Q: How does a small helical binder grip a surface where hydrophobic patches and exposed backbone lie among arginines and acidic residues? The target is a gamma-glutamylcyclotransferase AIG2-like domain-containing protein from Streptomycetaceae, possibly a single domain of it.

Target sequence: MRAGPEGGLPFFVYGTLRPGEHNHDLYLRGRVAEEEPARLTGALLYDGPGYPYAIEAAGTAAPGAVASGAVVGELVTAKREAYGELLAVLDELEEYEAPDDPRNLYVRVARDVLRADGTPARAWVYFAAPRVARALRARGRLIADGDWLAHVRGR

Starting minibinder: MEKRKISRREFRELFRIMYEIYYKNPTEEAREIFLEIIEEEGIERNEEAEYMLELLEAIYEDQ

Folding the sequences together gives this model.
């Protein structure tokens, strides 16, 4: 079943695919119709070896209803004709094999992110795969303000 | 020989390779393979290399 005429979901990028980063030029240039600031609430950002990992905060917080963080990024809308290719290329880049594959480094899921004006947008997000997330929660280096660009510039 | 620092991209690729090795051999042998690669490639055993090893071992501790 083909996707509808909208061409699929935009991508929320928060690491090496953000504007000005190496992989943005390598994988996104020429394939993008629109980019805008966005943030993903309910998630934490970790410094992984080389690349960052986002982890959902849900299910790890105490039931006190205050389990939130935000990851800073951009909402990237592919050109209609480039969407399928970009999806495949990003899955390969992020080592996403299949939904429950133990070889996954990241998993791709759809989540709502917030635009700068606070309106929600449904987007693909690459989160750390479960095993990686567990290790990062236990031993990882948290990026406190969830901003990869601020992190690499300040360090 | 002079140990070299490797880029973030190179660290990510090394992590990907070792992730697969630890998946197949979640034992002390996988740790020895990692350390051998570091030595043979002339990579500096800095805090980033130690961080990678710590994460890899944590990923597979609960097997």
């Amino acid at each position: 079943m083909r996707a509808g005429p909208e061409g699929g979901l935009p991508f929320f990028v928060y690491g090496t695919l953000r504007p000005g980063e190496h992989n943005h030029d390598l994988y996104l240039r020429g394939r993008v119709a629109e980019e805008e600031p966005a943030r993903l609430t309910g998630a934490l950002l970790y410094d992984g070896p080389g690349y960052p990992y986002a982890i959902e905060a849900a299910g790890t917080a105490a039931p006190g209803a205050v389990a939130s963080g935000a990851v800073v990024g951009e909402l990237v809308t592919a050109k209609r004709e480039a969407y399928g290719e970009l999806l495949a290329v990003l899955d390969e880049l992020e080592e996403y094999e299949a939904p429950d594959d133990p070889r996954n480094l990241y998993v791709r899921v759809a989540r709502d992110v917030l635009r700068a004006d606070g309106t929600p947008a449904r987007a693909w997000v690459y989160f750390a795969a479960p095993r990686v997330a567990r290790a990062l929660r236990a031993r990882g280096r948290l990026i406190a303000d969830g901003d990869w660009l601020a992190h690499v510039r300040g360090r | 020989m002079e140990k070299r620092k490797i880029s973030r991209r190179e660290f990510r690729e090394l992590f990907r390779i070792m992730y697969e090795i630890y998946y197949k051999n979640p034992t002390e042998e996988a740790r020895e393979i990692f350390l051998e690669i570091i030595e043979e490639e002339g990579i500096e055993r800095n805090e980033e290399a130690e961080y990678m090893l710590e994460l890899l071992e944590a990923i597979y501790e609960d097997q």

A: The binder lays its first and third helices across the site, mixing charged and nonpolar side chains. All structures here are predictions, and effects on binding are computed from them rather than measured. Each variant is built on and compared with the incumbent, the best design so far.

Q: In the binder, Arg12 touches the target's Tyr51 and Leu93 backbone, while Glu54 and Glu61 form salt bridges with target Arg139. What does Arg12Trp + Glu54Gln + Glu61Arg do?

A: Computed binding goes down sharply, and the binder cannot be placed reliably. Removing the acids beside target Arg139 and adding a positive charge may be responsible, as may the bulky tryptophan.

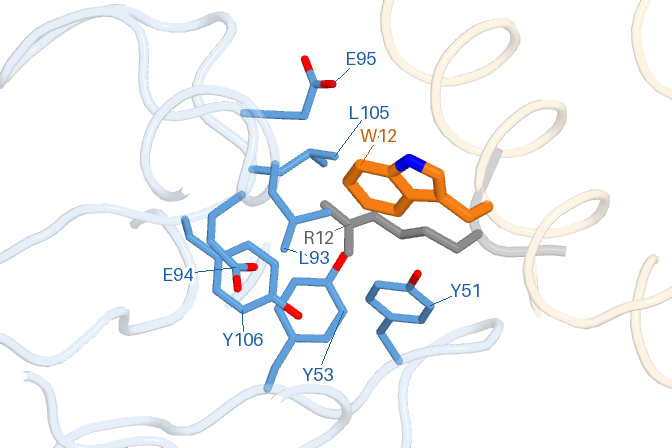
Arg12Trp is overlaid on the earlier pose near target Tyr51 and Leu93, with the old side chain gray, the new orange and target residues blue. Throughout, dashed lines are the polar contacts of just the one model drawn; only those that persist from model to model count as bonds in the text.

Q: And Tyr51His + Ala58Met + Asp62Phe? Binder Tyr51 hydrogen-bonds to the target backbone at Asp47 and Arg141, Ala58 meets target Ala135 and Arg139, and Asp62 has no lasting contact.

A: This is predicted to diminish binding greatly, again without a trustworthy pose. Histidine may be too short to reproduce the tyrosine's bonds, though its effect is not isolated.

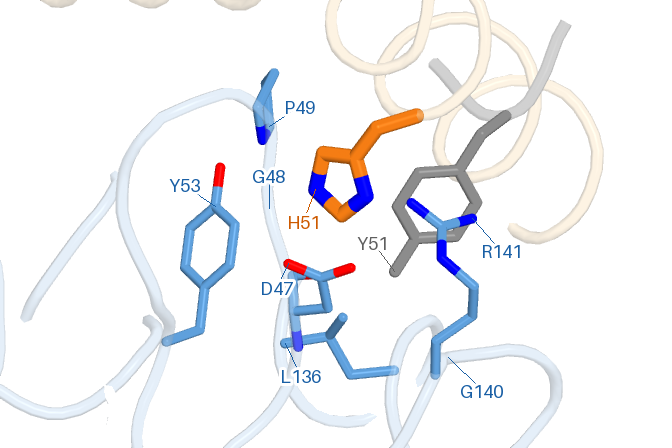
Tyr51His is shown near target Asp47, Gly140 and Arg141.

Q: Binder Phe11 grazes target Pro49 and Gly50, and Arg16 lies against target Glu95 and Leu105. What about Phe11Tyr + Arg16His?

A: Computed binding goes down. Tyr11 stays peripheral, while His16 hydrogen-bonds to target Glu95 but misses Leu105. Binder Tyr19 also loses a backbone bond, suggesting a looser fit along the first helix.

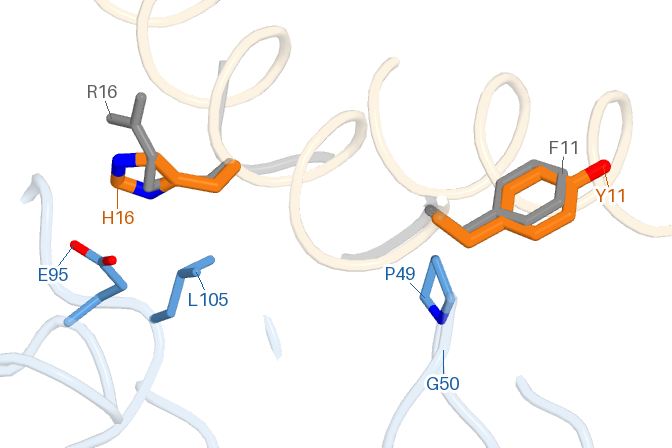
Arg16His and Phe11Tyr appear with target Pro49, Gly50, Glu95 and Leu105.

Q: What happens with Arg12His + Tyr60Phe? Arg12 contacts target Tyr51 and Leu93, and Tyr60 rests on target Arg131.

A: The pair is predicted to boost binding and becomes the incumbent. His12 keeps target Tyr51 but gives up the Leu93 bond, and Phe60 stays on target Arg131. The contacts do not explain the gain.

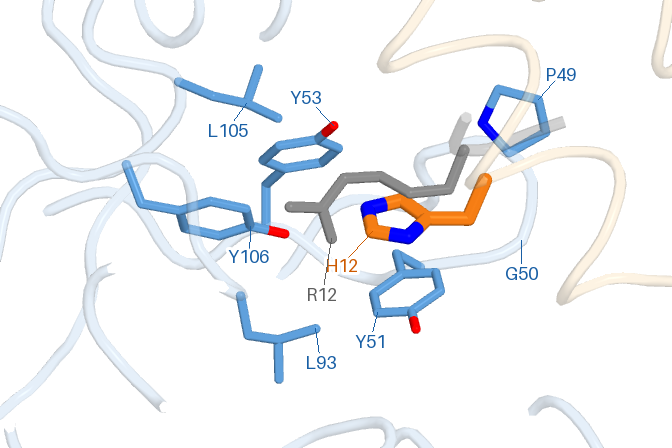
Arg12His is shown beside target Tyr51 and Leu93.

Q: How does Met18Gln + Tyr23Arg + Glu54Ser fare? Met18 has no regular target partner, Tyr23 covers target Pro102 and Arg103, and Glu54 now only brushes target Arg139.

A: Computed binding goes down. Arg23 retains only target Arg103, Ser54 bonds through its backbone to target Arg139, and Gln18 stays off the interface. Binder Tyr19 loses target Val132, so poorer nonpolar packing may contribute.

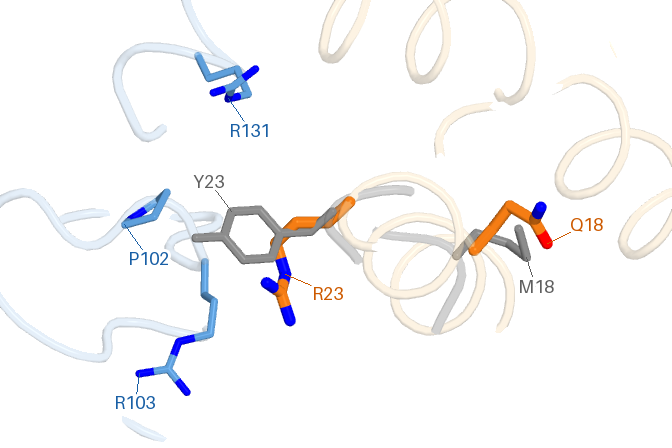
Tyr23Arg and Met18Gln appear with target Pro102, Arg103 and Arg131.

Q: Consider Arg9Gln + Glu48Asn + Glu54Asp. Arg9 leans on target His22, Glu48 pairs with target Arg141 near the like-charged Asp47, and Glu54 skims target Arg139.

A: Computed binding is essentially unchanged, so the incumbent stays. Gln9 hydrogen-bonds to target His22, Asn48 bonds to target Arg141 and touches Pro49, and Asp54 remains marginal. Losing both an attraction and a repulsion at position 48 may balance out.

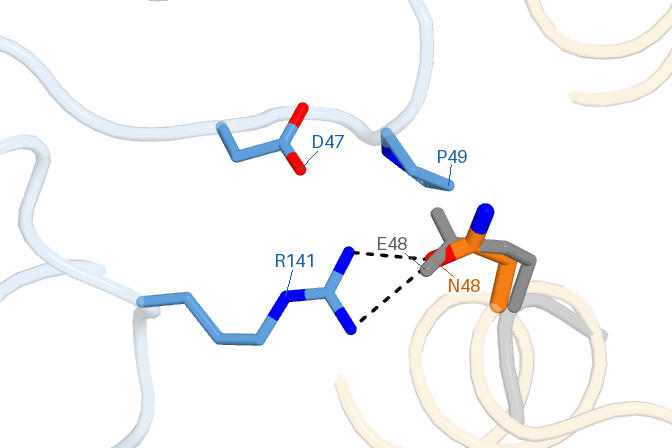
Glu48Asn is shown among target Asp47, Pro49 and Arg141.

Q: What of Glu48Asp + Tyr51Trp, which alters that salt bridge and the binder tyrosine spanning target Asp47 and Arg141?

A: It is predicted to diminish binding. The shorter Asp48 hardly reaches target Arg141, and Trp51 keeps the backbone bond to target Asp47 but not Arg141. Tryptophan's ring nitrogen only donates hydrogen bonds, whereas a hydroxyl also accepts them, which may matter here.

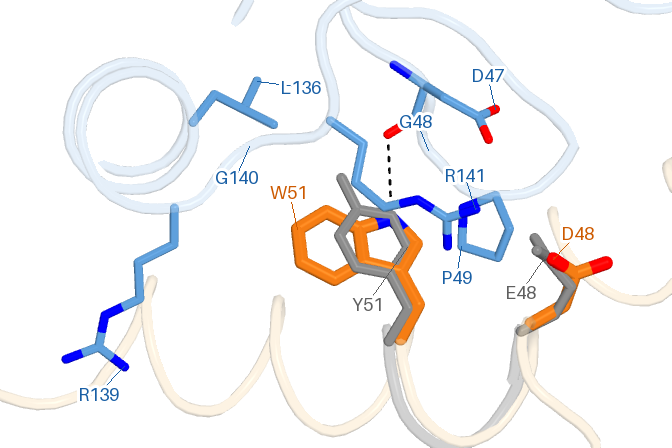
Tyr51Trp and Glu48Asp appear near target Asp47, Pro49 and Arg141.

Q: Glu20Tyr + Tyr51Lys + Leu55Phe changes the same tyrosine, along with Glu20's salt bridge to target Arg103 and Leu55's seat on target Ala135 and Leu136. What follows?

A: Computed binding drops steeply. Tyr20 only grazes target Arg103, Phe55 meets target Pro49, Tyr53 and Leu136, and Lys51 sits near target Arg141. Trading backbone bonds for charge repulsion is a likely cost.

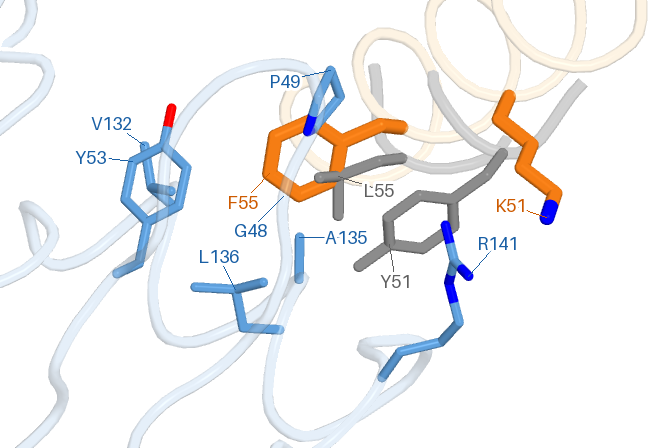
Tyr51Lys and Leu55Phe are shown with target Pro49, Tyr53, Leu136 and Arg141.

Q: And Arg9Asp + Tyr23Arg + Glu54Ser? On the target, the first old residue touches His22, the second Pro102 and Arg103, and the third, faintly, Arg139.

A: Computed binding goes up, making this the incumbent. Asp9 hydrogen-bonds to target Tyr51, Arg23 holds the tyrosine's former partners, and Ser54 bonds to target Arg139. Binder Arg8 also gains a bond to the target's Gly50 backbone. Since the swaps at 23 and 54 lost ground alongside Met18Gln, the difference probably lies in adding Asp9, keeping Met18, or both.

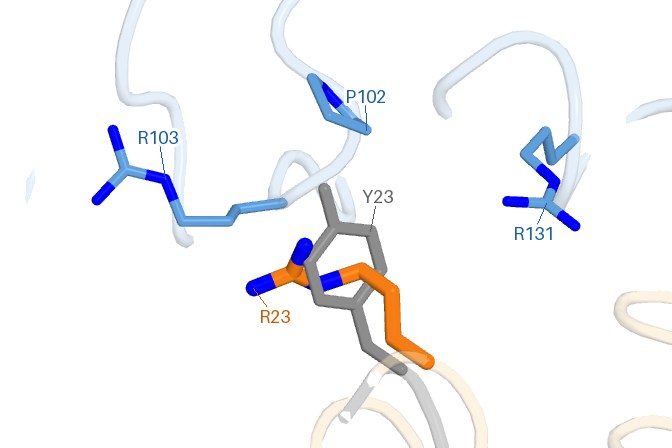
Tyr23Arg appears beside target Pro102, Arg103 and Arg131.

Q: Binder Met52 rests on target Pro49, and Ala58 on target Ala135 and Arg139. What does Met52Arg + Ala58Tyr do?

A: It is predicted to diminish binding greatly. Arg52 forms a salt bridge with target Asp47 and Tyr58 extends to target Ala138, but the pose shifts and first-helix contacts are lost. These larger residues may not fit the original seating.

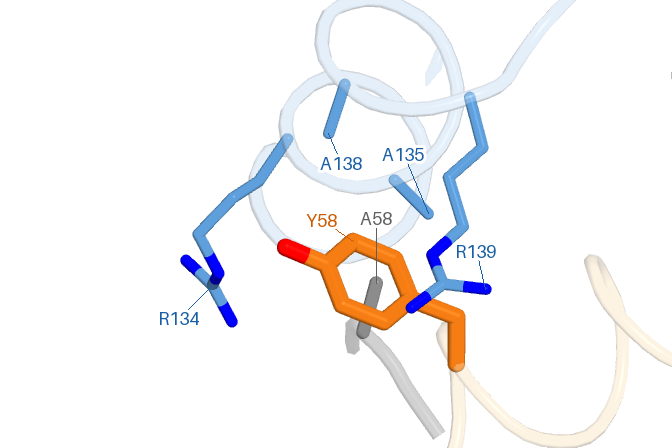
Ala58Tyr is shown against target Ala135, Ala138 and Arg139.

Q: How about Arg16Asn + Tyr19Ala? Arg16 pairs with target Glu95, while Tyr19 bonds to the target's Pro102 backbone and nestles among its Arg103, Leu105 and Val132.

A: Computed binding goes far down. Asn16 scarcely reaches target Glu95, and Ala19 scarcely reaches target Leu105. The missing salt bridge and aromatic packing are both plausible causes.

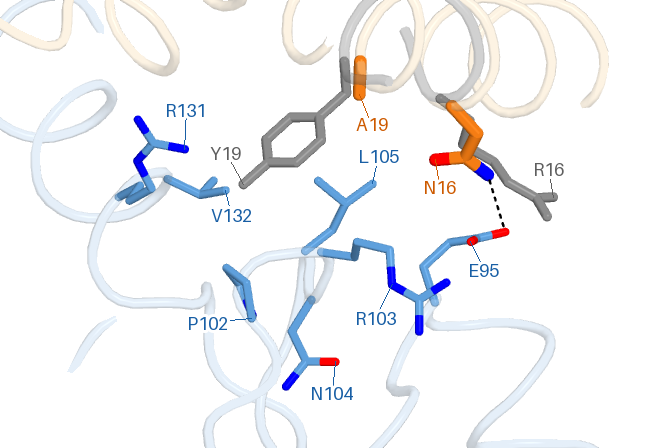
Tyr19Ala and Arg16Asn appear with target Glu95, Leu105 and Val132.

Q: Take Tyr19Ser + Ala58Ser + Gln63Ile. Tyr19 occupies that same patch, Ala58 faces target Ala135 and Arg139, and Gln63 brushes target Arg131.

A: The result is a large fall in computed binding. Ser19 makes only glancing contacts and Ser58 loses target Ala135, although Ile63 reaches target Arg103 and Arg131. New contacts at the tail apparently cannot offset these losses.

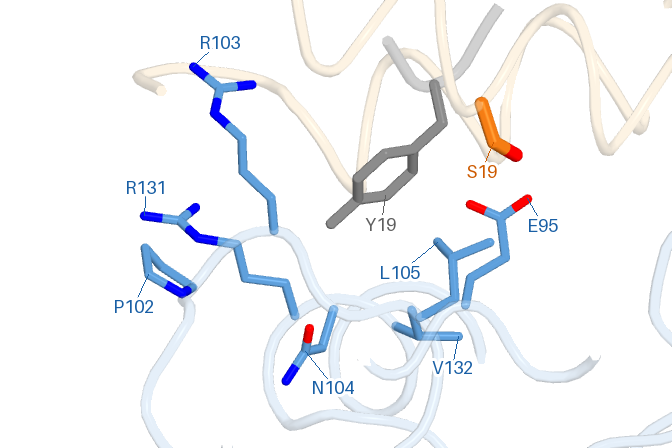
Tyr19Ser is shown near target Pro102, Leu105 and Val132.

Q: What about Phe11Leu + Arg16Lys + Tyr19Phe? These replace the ring skimming target Pro49 and Gly50, the partner of target Glu95, and the tyrosine on target Leu105.

A: Computed binding holds about level, and the incumbent remains. Leu11 touches target Gly50, Lys16 preserves the salt bridge, and Phe19 fills the patch without bonding to target Pro102. This suggests that the ring at 19 matters more than its hydroxyl.

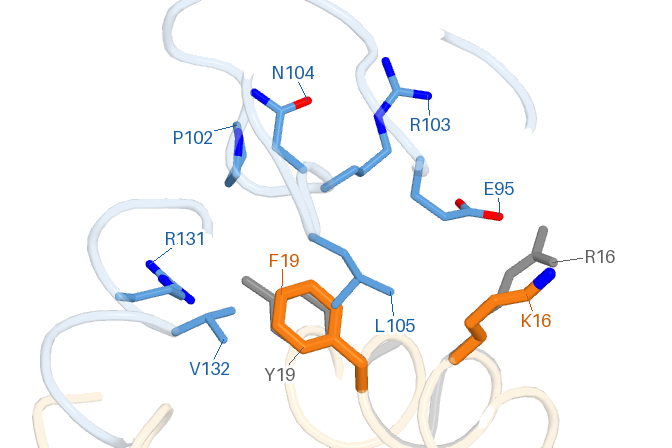
Tyr19Phe and Arg16Lys appear with target Glu95, Leu105 and Val132.

Q: Binder Asp9 and His12 both contact target Tyr51, and Phe60 lies on target Arg131. What if Asp9Arg + His12Arg + Phe60Tyr restores the starting residues?

A: Computed binding goes down sharply. Arg12 regains the target's Leu93 backbone and Tyr60 keeps its partner, but Arg9 lacks the hydrogen bond to target Tyr51. That bond may be valuable, though the reversions cannot be separated.

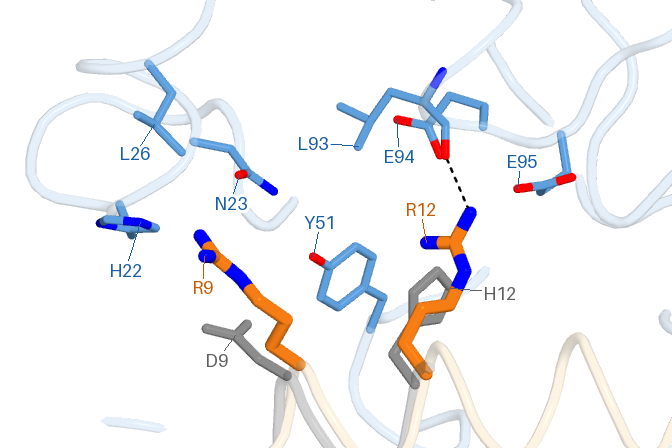
His12Arg and Asp9Arg are shown near target His22, Tyr51 and Leu93.

Q: And Arg16Leu + Glu20Arg + Tyr51Ala? Arg16 pairs with target Glu95, Glu20 lightly touches target Arg103, and binder Tyr51 spans target Asp47 and Arg141.

A: Together they are predicted to diminish binding severely. Leu16 still touches target Glu95 and Arg20 takes over the salt bridge, but Ala51 makes almost no contact. Losing the tyrosine is again the likeliest cause.

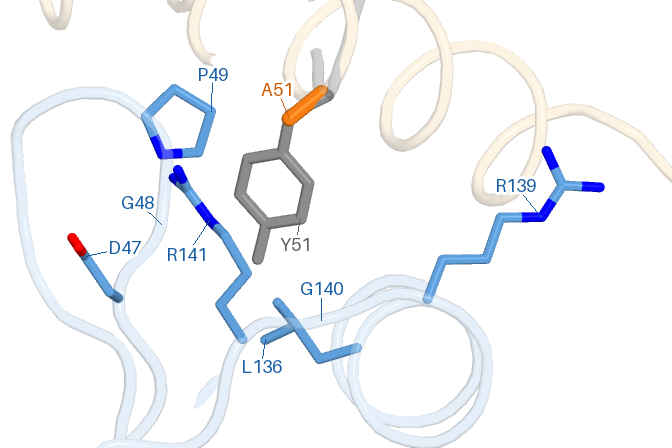
Tyr51Ala appears among target Asp47, Gly48, Gly140 and Arg141.

Q: What comes of Ile6Leu + Ile17Arg + Ile59Ala? Ile6 and Ile17 make no consistent target contact, while Ile59 touches target Arg131, Val132 and Ala135.

A: This variant is predicted to boost binding and takes over as incumbent. Ala59 keeps only target Arg131, including a bond from its own backbone, and binder Tyr19 now reaches that arginine too. Leu6 and Arg17 stay off the interface. Reduced crowding is possible, but the contacts offer no clear explanation.

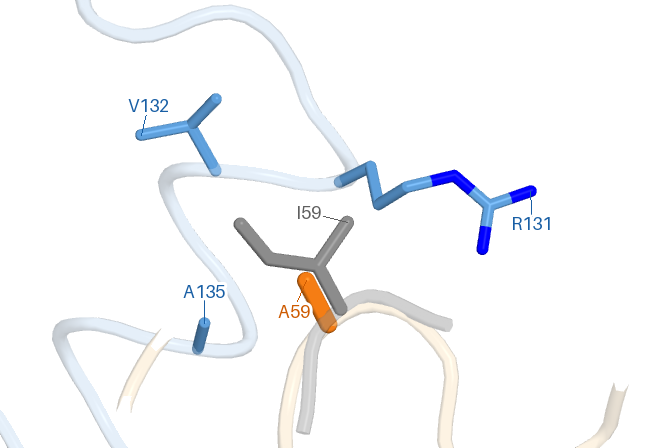
Ile59Ala is shown beside target Arg131, Val132 and Ala135.

Q: How does Arg8Phe + Arg23Thr + Glu61Met compare? Arg8 pairs with target Asp47, bonds to its Gly50 backbone and lies on its Trp148. Arg23 covers target Pro102 and Arg103, and Glu61 grazes target Arg139.

A: Computed binding goes down. Phe8 touches only target Arg155, Thr23 only target Pro102, and Met61 nothing consistently. Losing Arg8's polar contacts probably contributes.

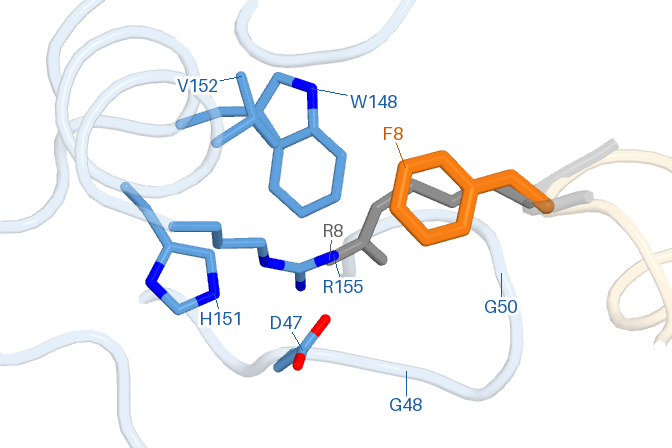
Arg8Phe appears with target Asp47, Gly50, Trp148 and Arg155.

Q: Binder Phe15 sits against target Pro49 and Leu105, and Ala59 against target Arg131. What does Phe15Ile + Ala59Gln do?

A: Computed binding falls a long way, and the pose shifts. Gln59 reaches target Val132, but Ile15 loses steady contact and binder Arg8 leaves target Gly50 and Trp148. The shorter, branched isoleucine probably cannot span the patch that the ring covers.

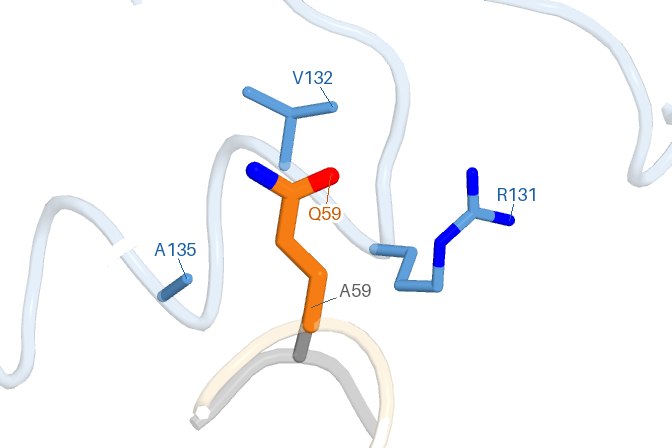
Ala59Gln is shown near target Arg131, Val132 and Ala135.

Q: What about Arg8Lys + Tyr19Phe + Arg23Pro? Arg8 engages target Asp47, Gly50 and Trp148; Tyr19 meets target Leu105, Arg131 and Val132; and Arg23 meets target Pro102 and Arg103.

A: They are predicted to diminish binding greatly, with the binder in a different pose. Lys8 lies near target Arg141 and Arg155, Phe19 moves to target Tyr51, and Pro23 disengages. Phe19 is tolerated in another variant, so suspicion falls on losing Arg8 or putting proline in a helix.

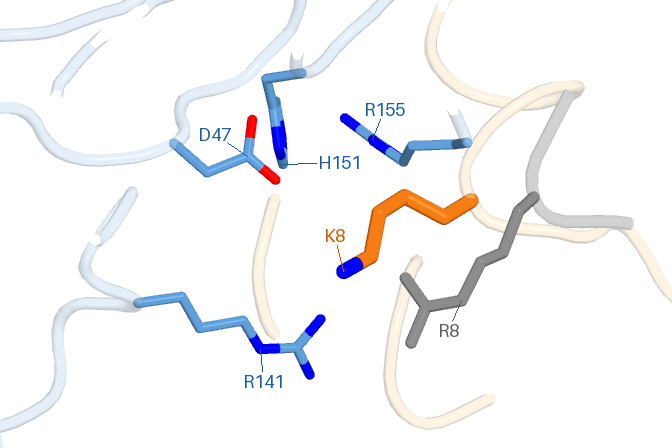
Arg8Lys appears near target Asp47, Arg141, His151 and Arg155, with the old binder overlaid on the new pose.

Q: Which design stands best overall?

A: The incumbent carrying Ile6Leu + Arg9Asp + Arg12His + Ile17Arg + Tyr23Arg + Glu54Ser + Ile59Ala + Tyr60Phe. Its computed binding is far above the start's, and its interface is confidently predicted.

Its sequence: MEKRKLSRDEFHELFRRMYEIYRKNPTEEAREIFLEIIEEEGIERNEEAEYMLSLLEAAFEDQ

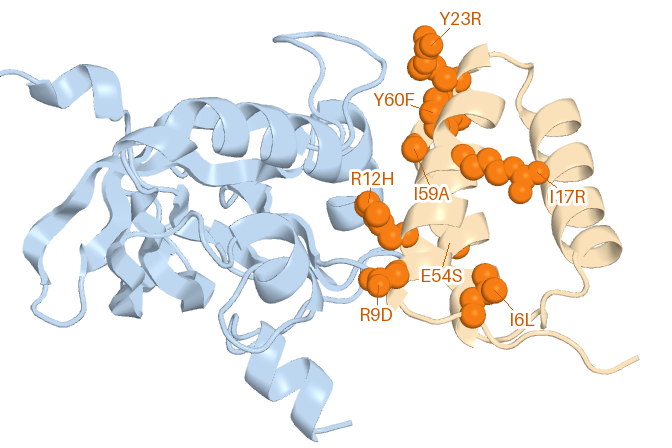
The final complex shows the target in pale blue and the binder in pale orange, with side chains that differ from the start as orange spheres.

Q: So what does this target want from a binder?

A: On the first helix, the predictions favor Arg8 against target Asp47 and Gly50, Asp9 and His12 beside target Tyr51, and a positive residue at 16 for target Glu95. They also favor aromatic rings at 15 and 19 over the target's Pro49, Leu105 and Val132.

On the third helix, they favor binder Tyr51 bridging the target backbone at Asp47 and Arg141, nonpolar Met52 and Leu55 near target Pro49, and small residues at 58 and 59. Position 48 appears to accept glutamate or asparagine opposite target Arg141.

They argue against replacing binder Arg8 or Tyr51, removing the rings at 15 or 19, adding bulk at 58, or introducing proline at 23. Because every variant combines swaps, each single-position preference remains an inference.